Student: The target is a bacterial Archease, and the binder is a 94-residue minibinder.

Target sequence: MAGQKRSARGSLVNFRFLEHTADMGLEVTGATLEDLFLHAAEGLRKMILGEIPAGSPDREERITLAGEDVEELLVTWLNELLFLFETRRFVPLTFGIKRIGREELTALVGGTTFAEGRFRVLREVKAVTYHLLTVEKKNRGWRARLYVDL

Starting design: SEAEERAVIRLLLKHMIRFAEQALAGRADEDSLKDLKNAGRQFKRAGVKDAKEVAAVYDELVEGFGRLSLADYAEILAFLERELREVEEADRRD

Predicted starting complex, target first:
């Protein structure tokens, strides 16, 4: 891929800047840990697909995850959804979290298969990363901040 | 299916390429390694049968973190890019 641009005062024909991956973040809140994870998944879906059409699930994916702490669990949860989207064309519609703690999660995610014309990829999210990741329990709920590679 | 297995291989290749590029730019750190390991766990859980060479390079990147030279990363990156092209070519034939 050719570089994108150079300073307006520099030479324009002998080189150009390459496009850098821009950080994009998501801040999420939830009254419970379950809500936090649900809202994070909805935020990631919106980041990738924008608004999605209404529809009933015709597929289901079971997700069982473990992590050392809630931060790892959250990143693993979101990357699993991204993995299913990328490898199985799975668009999540409903998030049935069956069990969640600080170190493990079990969910049944209802969804449908990605189809051009029904869905559009607004942003190609390559990964949910550990960069500047925070998960905090606040007065009456949870807050997380996370960043993705585009 | 074969298409699903290729998608899994493609995803791991992209994560490894990203990691090698970060390393060549001097930006690979422990968080970069954690991100790569997550992709590796997803790959292994998927149970792809015919990916020995890709899996071996994944192991080399993980085990070699902190010890591989810039020349090593450049060589690995060239290999990964060839593998990605082969996977993408196979997708077009299907």
């Amino acid at each position: 891929m050719a570089g994108q641009k150079r300073s307006a005062r520099g030479s324009l024909v002998n080189f150009r800047f390459l496009e850098h991956t821009a950080d994009m973040g998501l801040e999420v809140t939830g009254a419970t840990l379950e809500d936090l994870f649900l809202h994070a998944a909805e935020g990631l879906r919106k980041m990738i697909l924008g608004e999605i059409p209404a529809g009933s699930p015709d597929r289901e994916e079971r997700i069982t995850l473990a992590g050392e702490d809630v931060e790892e669990l959250l990143v693993t949860w979101l990357n699993e959804l991204l993995f299913l989207f990328e490898t199985r064309r799975f668009v999540p519609l409903t998030f049935g979290i069956k069990r969640i703690g600080r170190e493990e999660l079990t969910a049944l995610v209802g969804g449908t298969t990605f189809a051009e014309g029904r869905f559009r990829v607004l942003r190609e999210v390559k990964a949910v990363t550990y960069h500047l990741l925070t998960v905090e329990k606040k007065n009456r709920g949870w807050r997380a901040r996370l960043y993705v590679d585009l | 299916s074969e298409a699903e297995e290729r998608a899994v291989i493609r995803l791991l290749l992209k994560h490894m390429i990203r990691f090698a590029e970060q390393a060549l730019a001097g930006r690979a750190d422990e968080d970069s390694l954690k991100d790569l390991k997550n992709a590796g766990r997803q790959f292994k859980r998927a149970g792809v049968k015919d990916a020995k060479e890709v899996a071996a390079v994944y192991d080399e990147l993980v085990e070699g973190f902190g010890r591989l030279s810039l020349a090593d990363y450049a060589e690995i990156l060239a290999f990964l890019e060839r593998e990605l092209r082969e996977v993408e070519e196979a997708d077009r034939r299907d």

How does this design sit?

Tutor: All structures and binding effects here are computed, not measured. Two binder helices touch the target. On the first, Glu4 forms a salt bridge with the target's Arg88 and Arg18 with its Asp149, while Ala7, Val8 and Leu11 cover the target's Phe83 and Thr87.

On the second, Asp31, Lys34 and Asp35 meet the target loop carrying Thr129 and Tyr130. Further along, Gln42 lies by the target's Asn79 and Phe83, and Arg41 and Arg45 pair with its Glu72 and Glu80, respectively.

Student: What does Asp31Glu do in the first step?

Tutor: It ranks worse than the start. The longer acid rests against the target's Tyr130 just as aspartate does, so local contacts don't explain the drop. Far away, the binder's Glu4 loses its salt bridge to the target's Arg88.

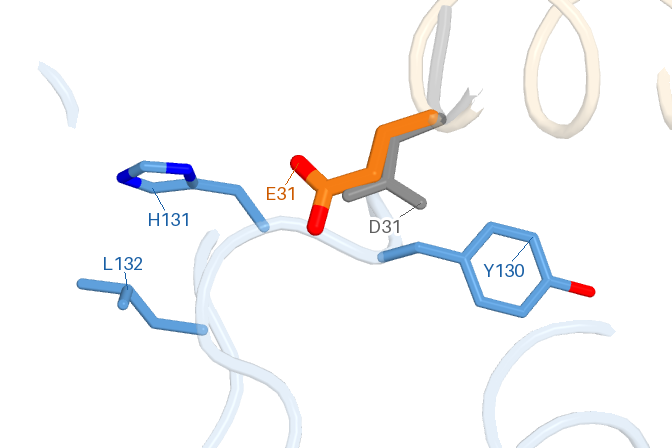
Asp31Glu beside the target's Tyr130, His131 and Leu132, with the old side chain in gray, the new one in orange and target residues in blue. In every panel, a dashed line is a polar contact in that particular model; the description keeps to bonds found in a majority of the models.

Student: And Asn38Phe, on the second helix?

Tutor: It is predicted to bind worse. Asparagine only grazes the target's Thr76 and Asn79, whereas phenylalanine presses against both. Added contact is evidently not enough, and the rigid ring may fit awkwardly.

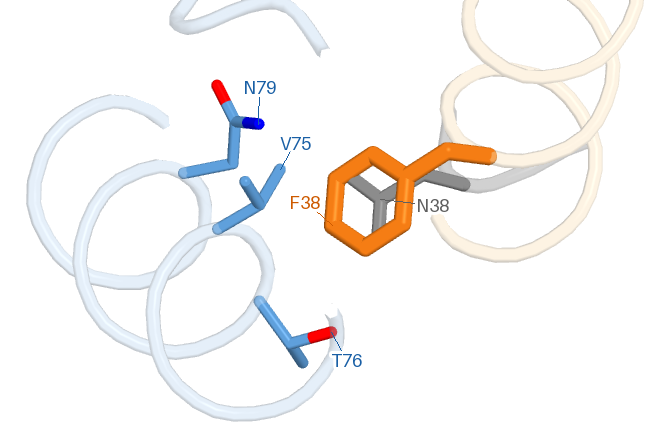
Asn38Phe with the target's Val75, Thr76 and Asn79.

Student: How does Glu4Leu fare?

Tutor: That swap is expected to reduce affinity. Leucine settles against the target's Thr87 but gives up the packing and salt bridge with its Arg88. The nonpolar contact seems a poor trade for the charge pair.

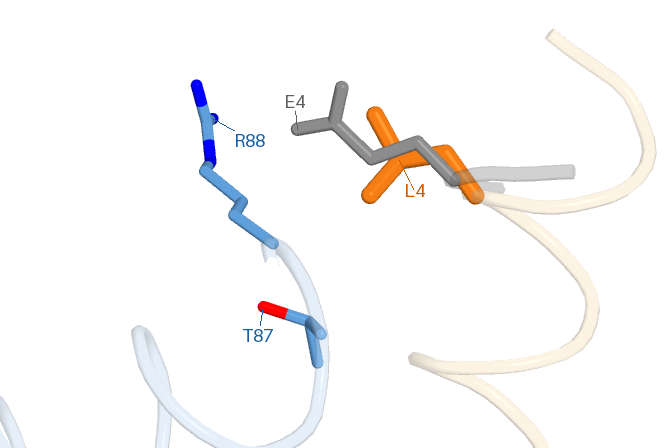
Glu4Leu near the target's Thr87 and Arg88.

Student: What about Gln42Asp?

Tutor: It ranks far worse. Glutamine hydrogen-bonds to the backbone of the target's Asn79 and lies against its Phe83. The variant has no reliable placement, so its contacts are unknown. Aspartate is shorter, cannot donate a hydrogen bond when charged, and might be repelled by the target's Glu80.

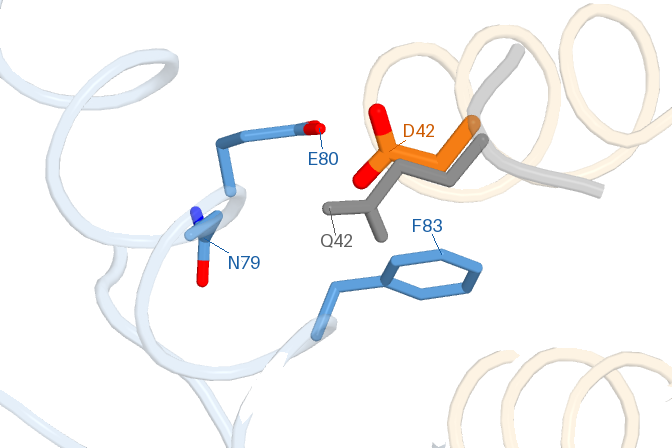
Gln42Asp with the target's Asn79, Glu80 and Phe83.

Student: What happens with Asp35Glu?

Tutor: It is predicted to bind far better, and becomes the best design so far. Aspartate touches the target's Thr129 and hydrogen-bonds to the backbone of its Tyr130. Glutamate keeps both interactions and also packs against Tyr130, so the extra methylene probably gives a more comfortable reach to the loop. Elsewhere, the binder's Leu11 gains contact with the target's Thr87, while its Arg41 parts from the target's Glu72.

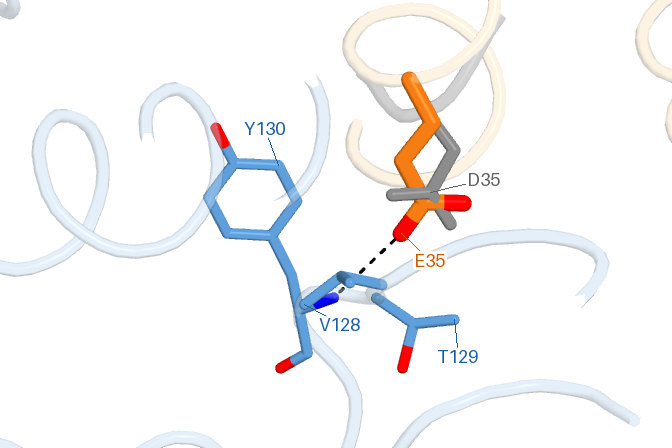
Asp35Glu beside the target's Val128, Thr129 and Tyr130.

Student: With Glu35 in place, what does Arg18Glu do?

Tutor: It is computed to be strongly unfavorable. Arginine lies on the target's Ala127 and pairs with its Asp149. Glutamate instead puts a negative charge near that aspartate, likely turning attraction into repulsion. The binder's Leu11 also slips off the target's Thr87.

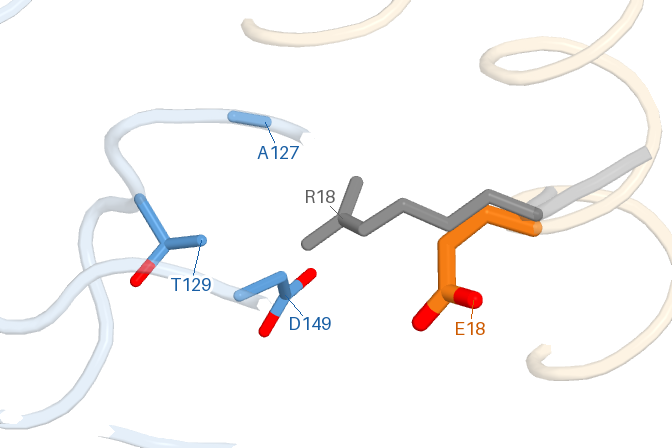
Arg18Glu with the target's Ala127, Thr129 and Asp149.

Student: How about Ala7Tyr?

Tutor: It ranks far worse than the best design so far. Alanine's methyl group sits against the target's Thr87. With tyrosine, the binder cannot be placed with confidence. The ring may simply be too large for the gap between the helices.

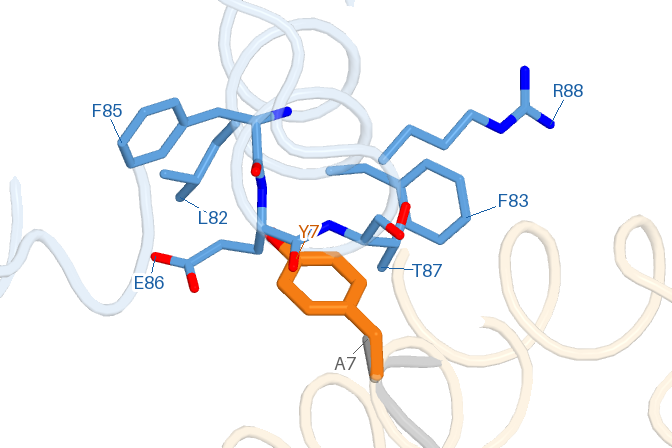
Ala7Tyr laid onto the earlier design's pose, with the target's Leu82, Phe83, Phe85, Glu86, Thr87 and Arg88.

Student: And Lys34Arg?

Tutor: Predicted binding is worse. Both side chains lie against the target's Tyr130, and arginine even adds a salt bridge to its Glu72. The contacts leave this result unexplained, though it shows that a new charge pair is no guarantee.

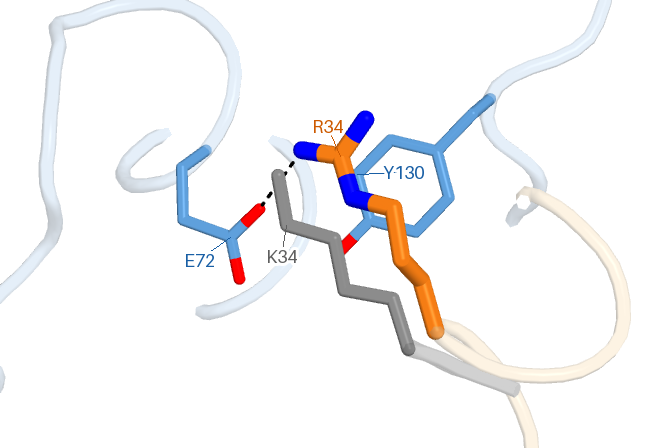
Lys34Arg with the target's Glu72 and Tyr130.

Student: What comes of Arg18Lys?

Tutor: This swap is expected to reduce affinity, though less than glutamate there. Lysine keeps the salt bridge with the target's Asp149 but loses the packing on its Ala127, and the binder's Leu11 again leaves the target's Thr87. Together, the two variants suggest that both arginine's charge and its broad, flat end matter.

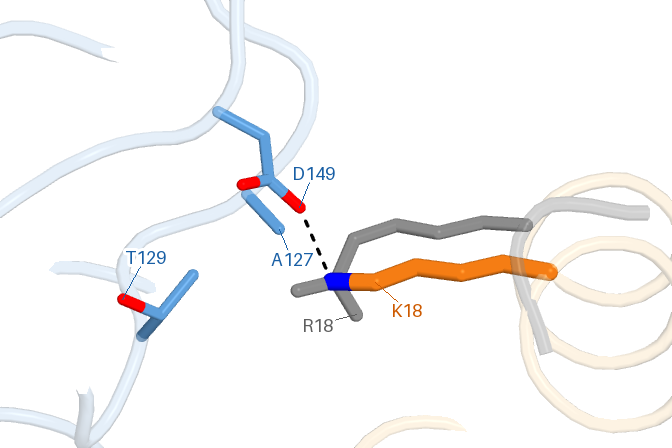
Arg18Lys near the target's Ala127, Thr129 and Asp149.

Student: Where does Arg45Ala rank?

Tutor: It ranks worse. Arginine's salt bridge with the target's Glu80 disappears, and alanine makes no lasting contact. The binder's Arg41 takes over Glu80, and its Glu81 pairs with the target's Arg16, but these apparently don't compensate. The binder's Leu11 also loses touch with the target's Thr87.

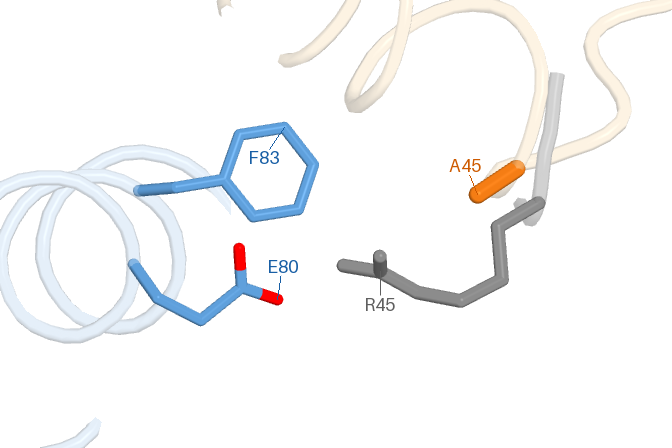
Arg45Ala with the target's Glu80 and Phe83.

Student: What does Glu4Lys do?

Tutor: It is predicted to bind far worse. In the best design so far, Glu4 only brushes the target's Thr87, so its starting salt bridge is not a constant feature. Lysine lies against the target's Arg88, positive beside positive, and the binder shifts position. Repulsion would explain why this costs more than neutral leucine does in the starting design.

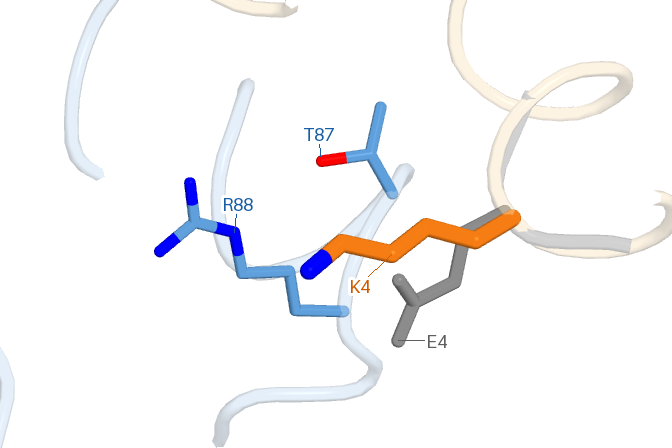
Glu4Lys near the target's Thr87 and Arg88, with the old binder laid onto the new pose.

Student: And Val8Thr?

Tutor: It ranks about the same, so Val8 stays. Valine packs against the target's Phe83 and Thr87, while threonine, similar in shape but more polar, only skims them. Close packing here seems to contribute little.

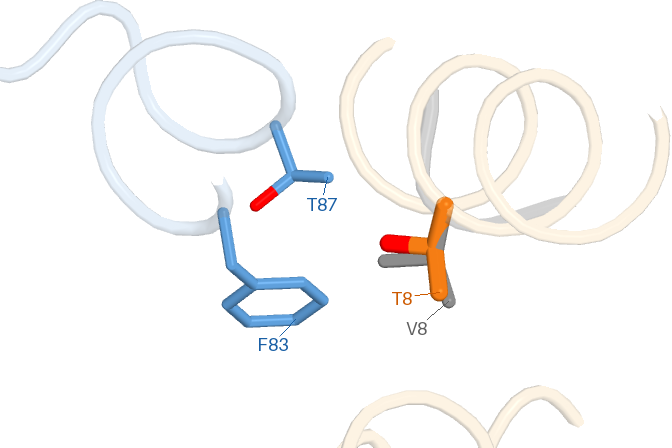
Val8Thr with the target's Phe83 and Thr87.

Student: How does Asn38Leu fare?

Tutor: It is expected to enhance affinity, and joins Glu35 in the best design so far. Leucine turns asparagine's glancing contact with the target's Thr76 and Asn79 into real packing, and the binder's Arg41 regains the target's Glu72. Phenylalanine reaches the same residues yet ranks worse, so leucine's smaller, more adaptable shape probably fits better. The comparison is imperfect, since the phenylalanine variant lacks Glu35.

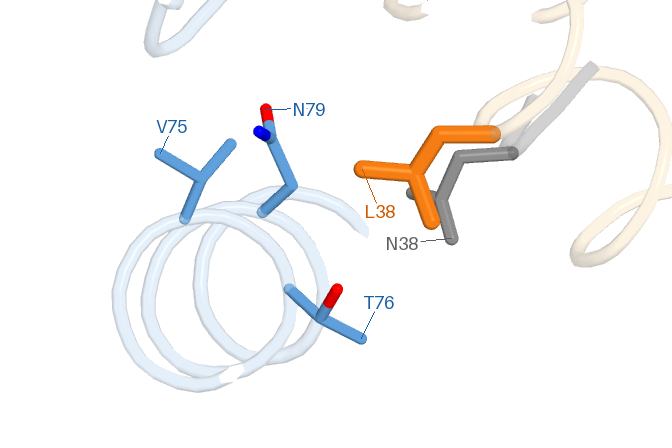
Asn38Leu beside the target's Val75, Thr76 and Asn79.

Student: What about Ala46Gly?

Tutor: That is computed to be unfavorable. Alanine's faint contact with the target's Phe83 vanishes. The binder's Glu4, which is back on the target's Arg88 in the best design so far, loses that packing and salt bridge. Glycine may also loosen the helix.

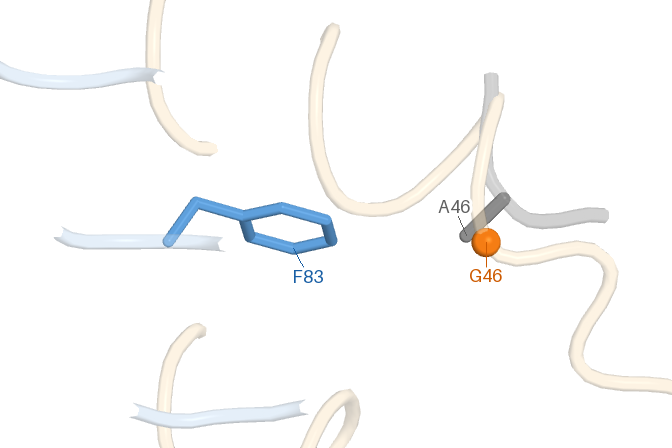
Ala46Gly with the target's Phe83.

Student: And Leu11Tyr?

Tutor: It is predicted to bind better, and is kept. Tyrosine covers the same target residues as leucine, namely Phe83, Glu86 and Thr87. Its ring may suit phenylalanine and its hydroxyl the polar surroundings, though the contacts don't settle that. The binder's Gln42 gains a hydrogen bond to the target's Glu80, while its Arg41 lets go of the target's Glu72.

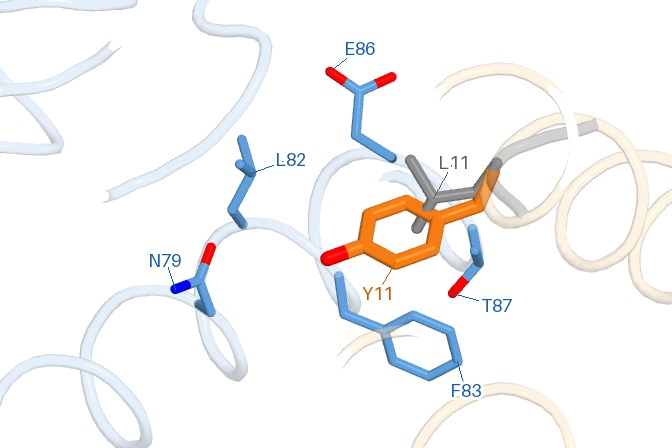
Leu11Tyr with the target's Asn79, Leu82, Phe83, Glu86 and Thr87.

Student: Which design comes out best overall?

Tutor: The one with Leu11Tyr/Asp35Glu/Asn38Leu. It ranks far better than the start, and its interface is predicted with confidence.

Final design: SEAEERAVIRYLLKHMIRFAEQALAGRADEDSLKELKLAGRQFKRAGVKDAKEVAAVYDELVEGFGRLSLADYAEILAFLERELREVEEADRRD

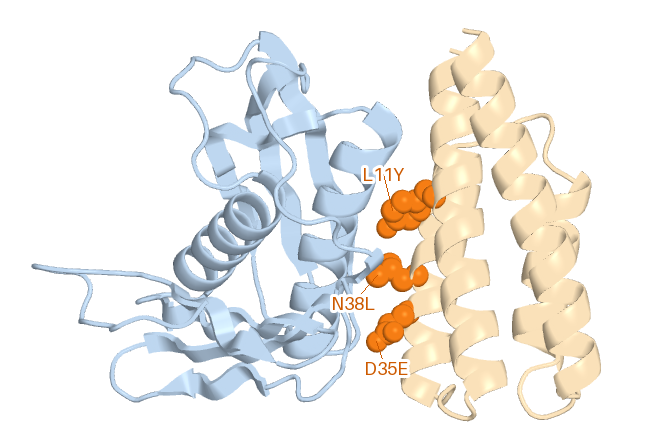
The whole final complex, with the target in pale blue, the binder in pale orange and side chains that differ from the start as orange spheres.

Student: So what does this target want from a binder?

Tutor: The predictions favor packing along the target's helix, with well-matched polar groups around it. On the binder's first helix, that means a small Ala7 against the target's Thr87 and an aromatic Tyr11 over its Phe83, while position 8 accepts valine or threonine. An acidic Glu4 suits the target's Arg88, and Arg18 suits its Asp149 and Ala127. The binder's His15 also hydrogen-bonds to the backbone of the target's Lys126, though no swap tests it.

On the second helix, Glu35 brings the largest predicted gain by reaching the target's Tyr130 loop, where the binder's Asp31 and Lys34 are best left alone. A medium-sized hydrophobic Leu38 suits the target's Thr76 and Asn79, a neutral hydrogen-bonding Gln42 its Asn79 and Glu80, and a positive Arg45 its Glu80.

The predictions disfavor like charges facing the target's Arg88 or Asp149, large rings at binder positions 7 and 38, aspartate at 42, and trimming the side chains at 45 and 46.